Designing a minibinder against inosine-5'-monophosphate dehydrogenase

The target was inosine-5'-monophosphate dehydrogenase from Methanosarcinales, an enzyme of guanine nucleotide synthesis. The sequence used may represent a single domain.

Target sequence: MTRGVITVPMDIPVKEVAYLMANQHVSGIAVIDHTGEIVGVISEMDMLKTVKDESLLDKPVESIMNYYVQSVKPTTSLKVAAEMMMEHGFHRLIVLSESGVGASNRPIGILSASDIVKIISQAY

Starting binder, 65 residues: MSEEDIRLNTAFTLHLIRSLVEFGEFDNVEILLEDAKEAEYLRPYYDEFKRVFEELKEEYRRRNQ

Co-folded model of the target and the binder:
Amino acid sequence: MTRGVITVPMDIPVKEVAYLMANQHVSGIAVIDHTGEIVGVISEMDMLKTVKDESLLDKPVESIMNYYVQSVKPTTSLKVAAEMMMEHGFHRLIVLSESGVGASNRPIGILSASDIVKIISQAY
Amino acid sequence: MSEEDIRLNTAFTLHLIRSLVEFGEFDNVEILLEDAKEAEYLRPYYDEFKRVFEELKEEYRRRNQ
Repeated sequence: MTRGVITVPMDIPVKEVAYLMANQHVSGIAVIDHTGEIVGVISEMDMLKTVKDESLLDKPVESIMNYYVQSVKPTTSLKVAAEMMMEHGFHRLIVLSESGVGASNRPIGILSASDIVKIISQAY
Repeated sequence: MSEEDIRLNTAFTLHLIRSLVEFGEFDNVEILLEDAKEAEYLRPYYDEFKRVFEELKEEYRRRNQ
């Protein structure tokens, strides 16, 4: 299921995001600036806005994306991550690095509930 | 952090390594390893994480040549 984290630039047209989601079978995409830092997230739920207003399809993804990136560090407690998902109804969390080479807040992964189940099955 | 919490989070780190290597995202694994090295409760497992990464990277190269 997981293909790593898919990213797009802020100015990509919304319609290109629709093609990407459909063709790659992903429901959430990280939006990055020119330095590779995350600036937002776009989900299938956000894309539903285009059904009510088709003019959004030609606009940059930044016009409809969620600026509140729901994220964890690789070092965040898995229990905390699970609590975030349960409490807020988040389907996915972006895994962000804060200490790597290059830009801070770089998306390096994605964590879903099914990933957590896999992790539980592998932990002893 | 409890032993159970450490076990879950070491499994989380290994899961991320496997997922990233599956898609050839080796640079992102290097970043992940730096994060793990800086975290006190993961640092003792750093050599294992690196060993697993090297094994999976070699396996990836064999499958994709």

The site on the target combined nonpolar side chains, including P74, L78, I108, L111 and I119, with loops offering hydrogen-bond partners at M1 to V5, K73 to S77 and E98 to G100. A target helix also contributed the charged residues D115 and K118. The binder faced this surface with two helices and a loop.

All structures and outcomes were computed rather than measured, with each effect reflecting how a predictive model rated the interface. Each variant was made from the best design so far, called the incumbent, and compared with it. Swaps always refer to binder residues.

1. H15Y and F23G, both in the first helix, were together predicted to be helpful. Binder H15 had rested against target D115 and I119. Tyrosine kept those contacts, reached target K118 and hydrogen-bonded to D115. Glycine gave up most of the contact that F23 had made with target T2, R3 and G4, while binder S19 gained a backbone hydrogen bond with G4, perhaps because the helix could approach more closely. Neither swap could be credited alone, and both were carried forward.

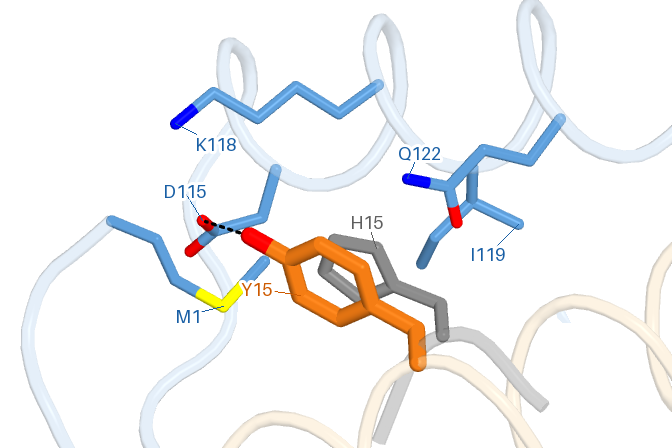
The H15Y swap, with the old side chain in gray, the new one in orange, and target M1, D115, K118, I119 and Q122 in blue. Only one of the repeated predictions is pictured each time, with dashes for its possible hydrogen bonds; the text goes by what most predictions agree on, which may be fewer bonds.

2. I31L in the second helix, with Y41F in the following loop, was predicted to stabilize the complex. Leucine retained the contact with target R106 and added one with S99, including a hydrogen bond from its own backbone. Phenylalanine, lacking a hydroxyl, lost the bond to the backbone of target T75. A better fit beside S99 may have outweighed that loss, although contacts also shifted elsewhere. Both swaps entered the incumbent.

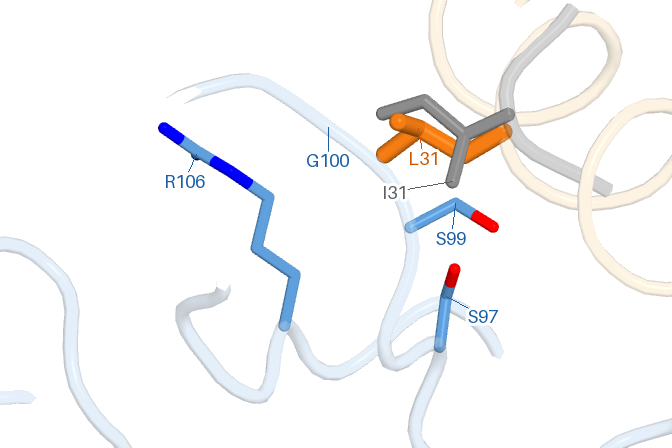
The I31L swap beside target S97, S99, G100 and R106.

3. Y15L was predicted to be harmless, leaving the design about level. Leucine lost the tyrosine's hydrogen bonds to target T2 and D115 but still lay against K118 and I119. This suggested that nonpolar contact mattered more here than those bonds, though new contacts from binder L16 and S19 may have compensated. The incumbent kept Y15.

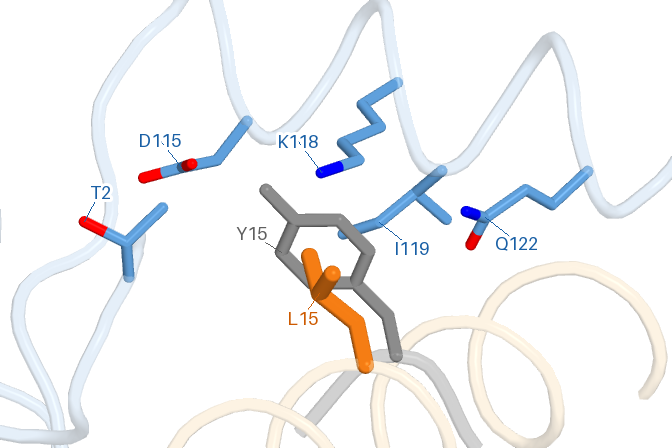
The Y15L swap with target T2, D115, K118, I119 and Q122.

4. Y15R with A36S was predicted to be very harmful. Arginine formed a salt bridge with target D115, but also brought its positive charge close to target K118. Binder position 36 only grazed target T75 before and after. Charge repulsion was a plausible cause, along with contacts lost by binder A11, L16 and L31, but the swaps were not separated. Neither was kept.

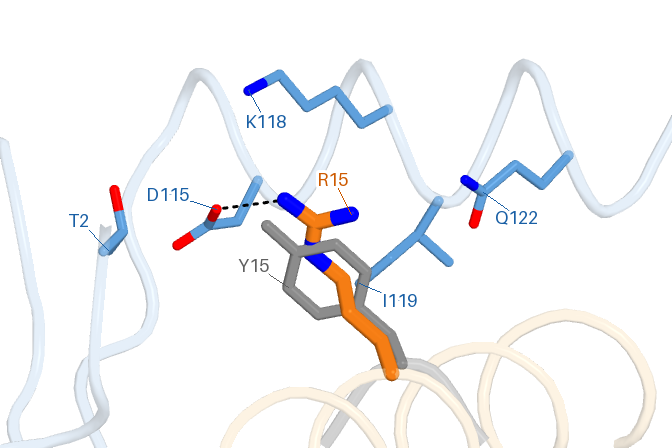
The Y15R swap near target D115, K118 and I119.

5. R7N and F12L, in the first helix, were predicted to destabilize the complex severely. Binder R7 had engaged target A123 and Y124, while F12 had covered target L78, L111 and I119. The variant could not be placed reliably, so its contacts were unknown. The shorter side chains may have failed to reach their partners, and the incumbent stood.

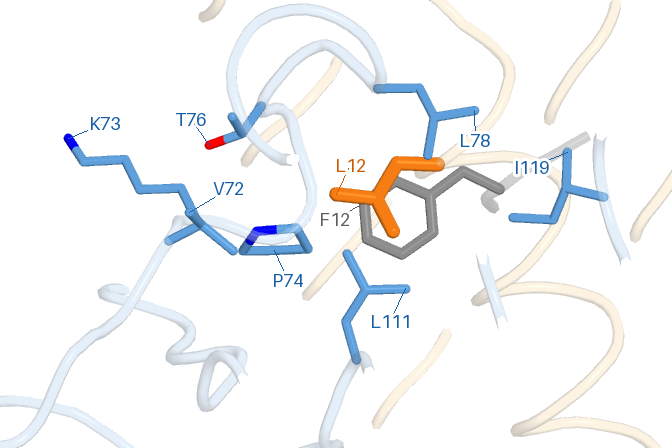
The F12L swap among target P74, L78, L111 and I119.

6. T10V, also in the first helix, was predicted to be helpful. Neither threonine nor valine made consistent contact with the target. Elsewhere, binder L32 regained a contact with target I108, while some contacts with target T2 and T75 disappeared. These changes did not explain the gain, which may have arisen within the binder itself. V10 was carried forward.

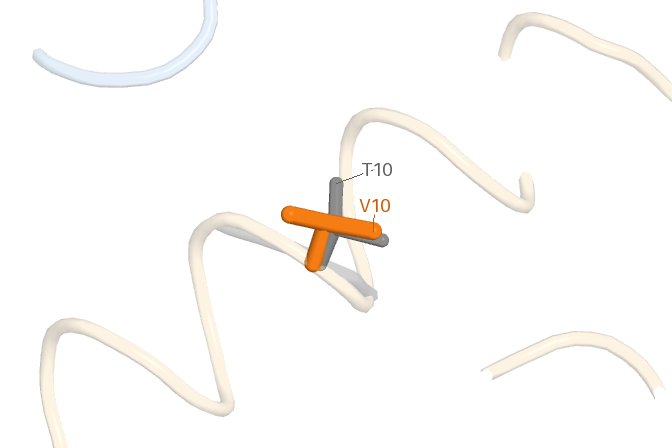
The T10V swap, with no target residue near enough to be drawn.

7. Combining F12W with D35Y was predicted to be strongly harmful. Tryptophan still occupied the nonpolar patch, leaving target P74 and reaching V95. In the second helix, binder D35 had hydrogen-bonded to target S97 and S99 and to the backbone of E98 and S99. Of that network, tyrosine retained only the bond to E98. This loss offered a likely explanation, though the larger ring at position 12 could have contributed. Both swaps were dropped.

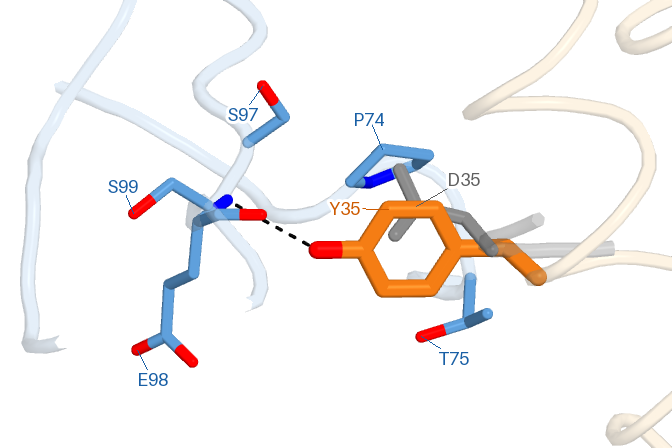
The D35Y swap beside target P74, T75, S97, E98 and S99.

8. N9Y alone was predicted to destabilize the complex greatly. From the first helix, binder N9 had hydrogen-bonded to the backbone of target T76 and L78. Tyrosine instead lay along target T75 to S77 and bonded to the backbone of S77. A compact amide can donate and accept hydrogen bonds across a short stretch of backbone, an arrangement the ring apparently could not replace. N9 stayed.

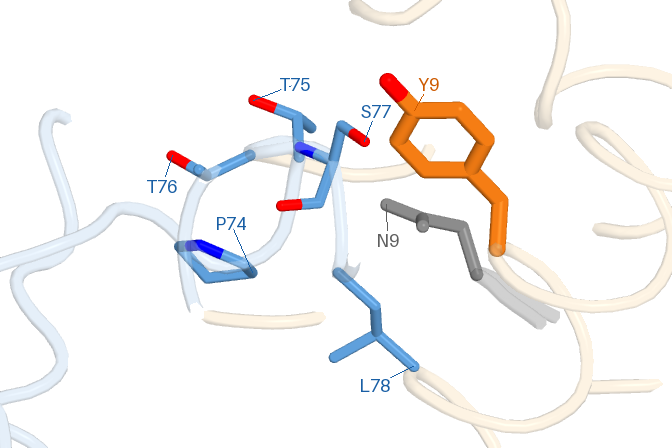
The N9Y swap alongside target residues P74 to L78.

9. The single swap D35L was predicted to be very harmful. Leucine still touched target P74 but made none of the aspartate's hydrogen bonds to S97, E98 and S99. Binder L31 and L32 also lost contacts. Because leucine roughly resembles aspartate in shape, the result suggested that this loop needed a polar partner. The incumbent retained D35.

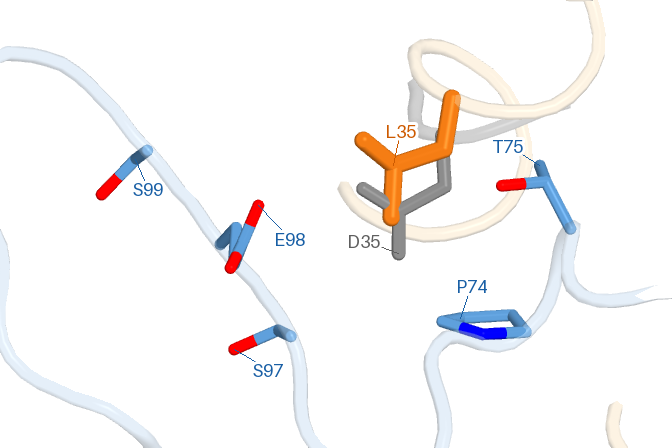
The D35L swap with target P74, T75 and S97 to S99.

10. Together, N9L and D35T were predicted to destabilize the complex sharply. No dependable binding arrangement emerged. Leucine had no amide for the backbone of target T76 and L78, and threonine lacked the carboxylate that had faced target S97 to S99. Both polar attachments were probably disrupted, and the variant was discarded.

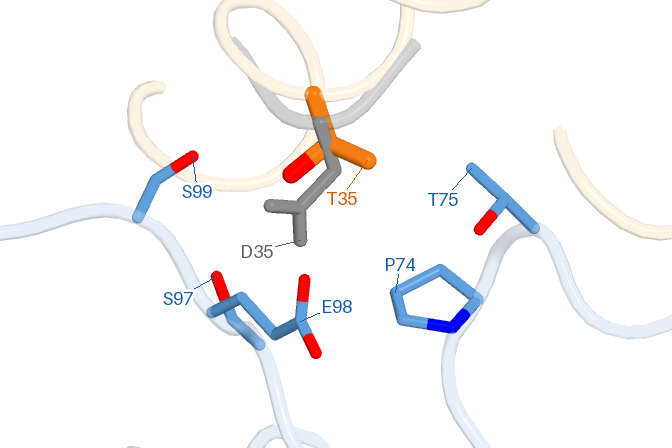
The D35T swap near target S97, E98 and S99, with the variant laid onto the incumbent's pose.

11. Y15L paired with S19E was predicted to be highly harmful. Leucine touched target D115, K118 and I119 without the tyrosine's hydrogen bond. In the incumbent, S19 in the first helix shared a backbone hydrogen bond with target G4. Glutamate lost it, touched target T2 and placed negative charge near D115. Since Y15L had been neutral in a nearly identical design, S19E was the likelier cause. Neither swap was adopted.

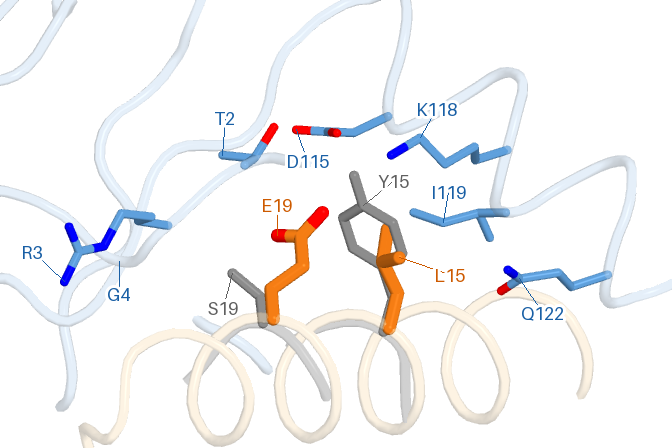
The Y15L and S19E swaps with target T2, G4, D115, K118 and I119.

12. For N9F with F12L, the prediction was a large destabilization of the complex. The binder's placement was too uncertain for contacts to be assigned. Phenylalanine could not supply the side-chain bonds from N9 to the target backbone, and leucine offered less surface than F12 to the nonpolar patch. Either loss may have mattered, and the incumbent was unchanged.

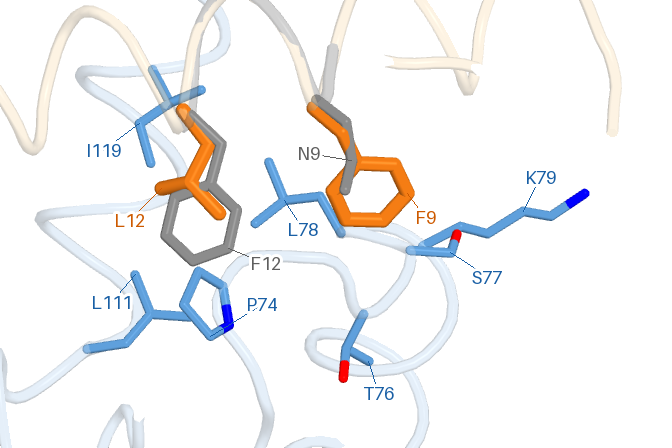
The F12L and N9F swaps near target T76, L78, L111 and I119, with the variant laid onto the incumbent's pose.

13. L16W and L32K, one in each helix, were predicted to be very harmful. Both leucines had touched target P74, and L32 had also met I108. The binder shifted, with tryptophan against target V95 and lysine bonded to the backbone of P74. Binder E25 gained a salt bridge to target R106, but binder N9 lost its bond to target T76. Added bulk and charge may have displaced the helices, and both leucines were retained.

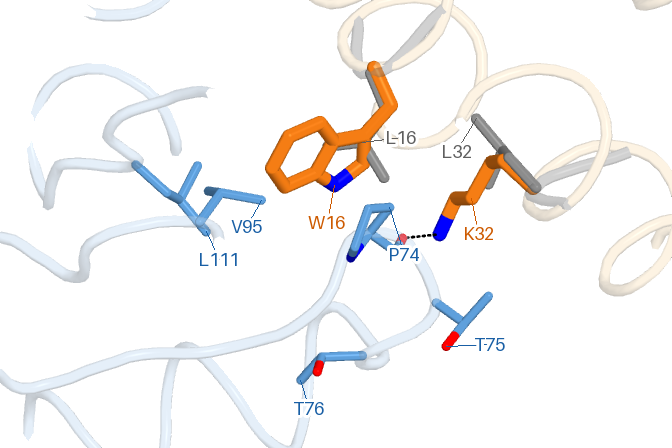
The L32K and L16W swaps near target P74, T76, V95 and L111, with the old binder laid onto the new pose.

14. S19K with L32F was predicted to destabilize the complex markedly. Binder S19 had sat beside target G4, and L32 against target P74 and I108. The larger replacements may have crowded these places, but without a trustworthy model of the complex the cause remained open. The pair was rejected.

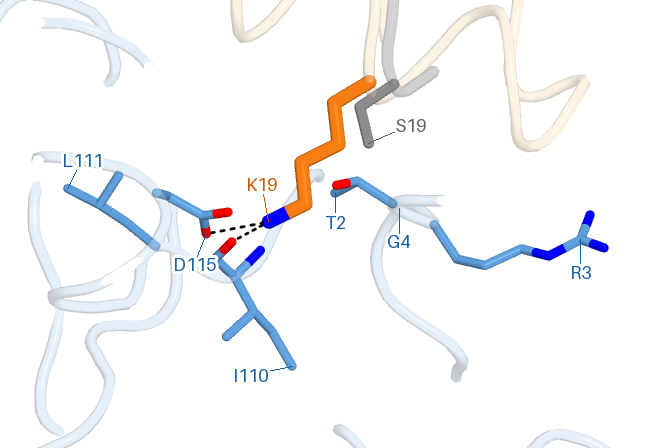
The S19K swap beside target T2, R3, G4, I110, L111 and D115.

15. S19W and E22W, in the first helix, were predicted to be harmful. Binder W19 exchanged the serine's backbone bond with target G4 for bonds to the backbone of T2 and R3, and also reached target G109 and I110. Binder position 22 remained peripheral, while D35 lost touch with target P74. The broader contact at position 19 did not explain the decline, and neither swap was kept.

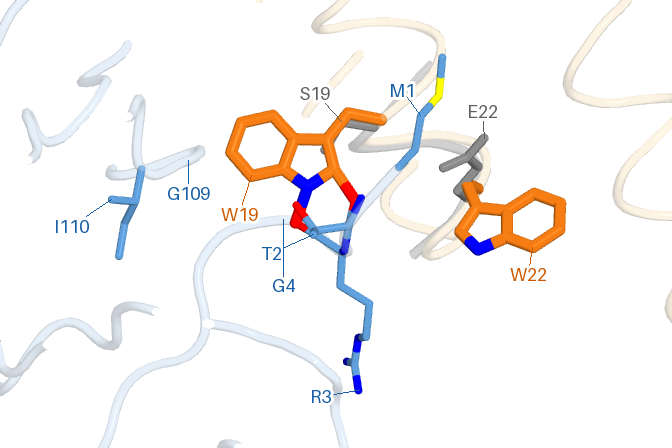
The S19W and E22W swaps with target M1 to G4, G109 and I110.

16. Y15A combined with D35L was predicted to be severely harmful. The variant found no convincing position on the target. D35L had already been very costly alone, and alanine probably also gave up the tyrosine's reach to target K118 and I119, though its share could not be determined. The incumbent held.

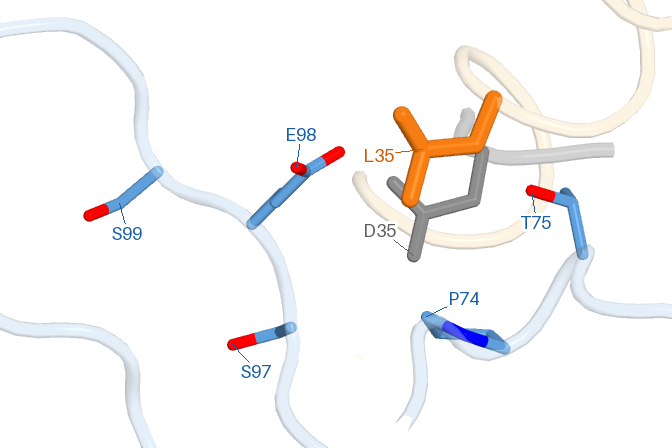
The D35L swap near target P74 and S97 to S99, with the variant laid onto the incumbent's pose.

The best design was variant 6, carrying T10V, H15Y, F23G, I31L and Y41F. Its predicted interface was far better than that of the starting binder, although confidence in it was only moderate.

Final sequence: MSEEDIRLNVAFTLYLIRSLVEGGEFDNVELLLEDAKEAEFLRPYYDEFKRVFEELKEEYRRRNQ

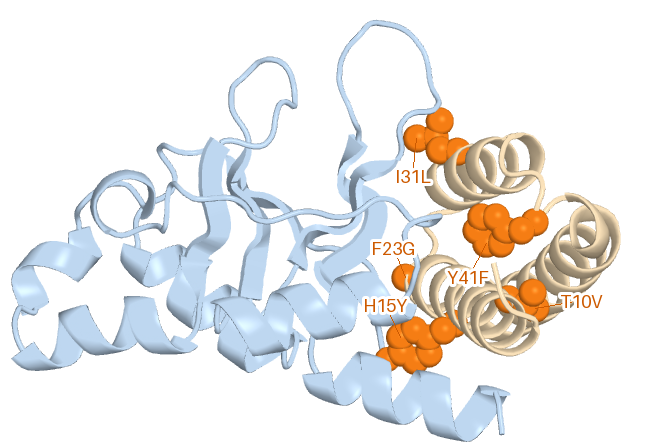
The final complex, with the target in pale blue, the binder in pale orange, and side chains that differ from the start as orange spheres.

The predictions most clearly favored compact polar side chains facing the target's loops: binder N9 for the backbone of target T76 and L78, and binder D35 for target S97 to S99. They also favored keeping binder F12 on the patch formed by target L78, L111 and I119, and binder L16 and L32 beside target P74, although these positions were changed only in paired swaps. At binder position 15, either tyrosine or leucine suited target K118 and I119, and at position 19 the small serine fared best.

The predictions argued against aromatic or nonpolar replacements for binder N9 and D35. With less certainty, they also disfavored charge at binder positions 15 and 19, near target D115 and K118, and extra bulk at binder positions 16, 19 and 32.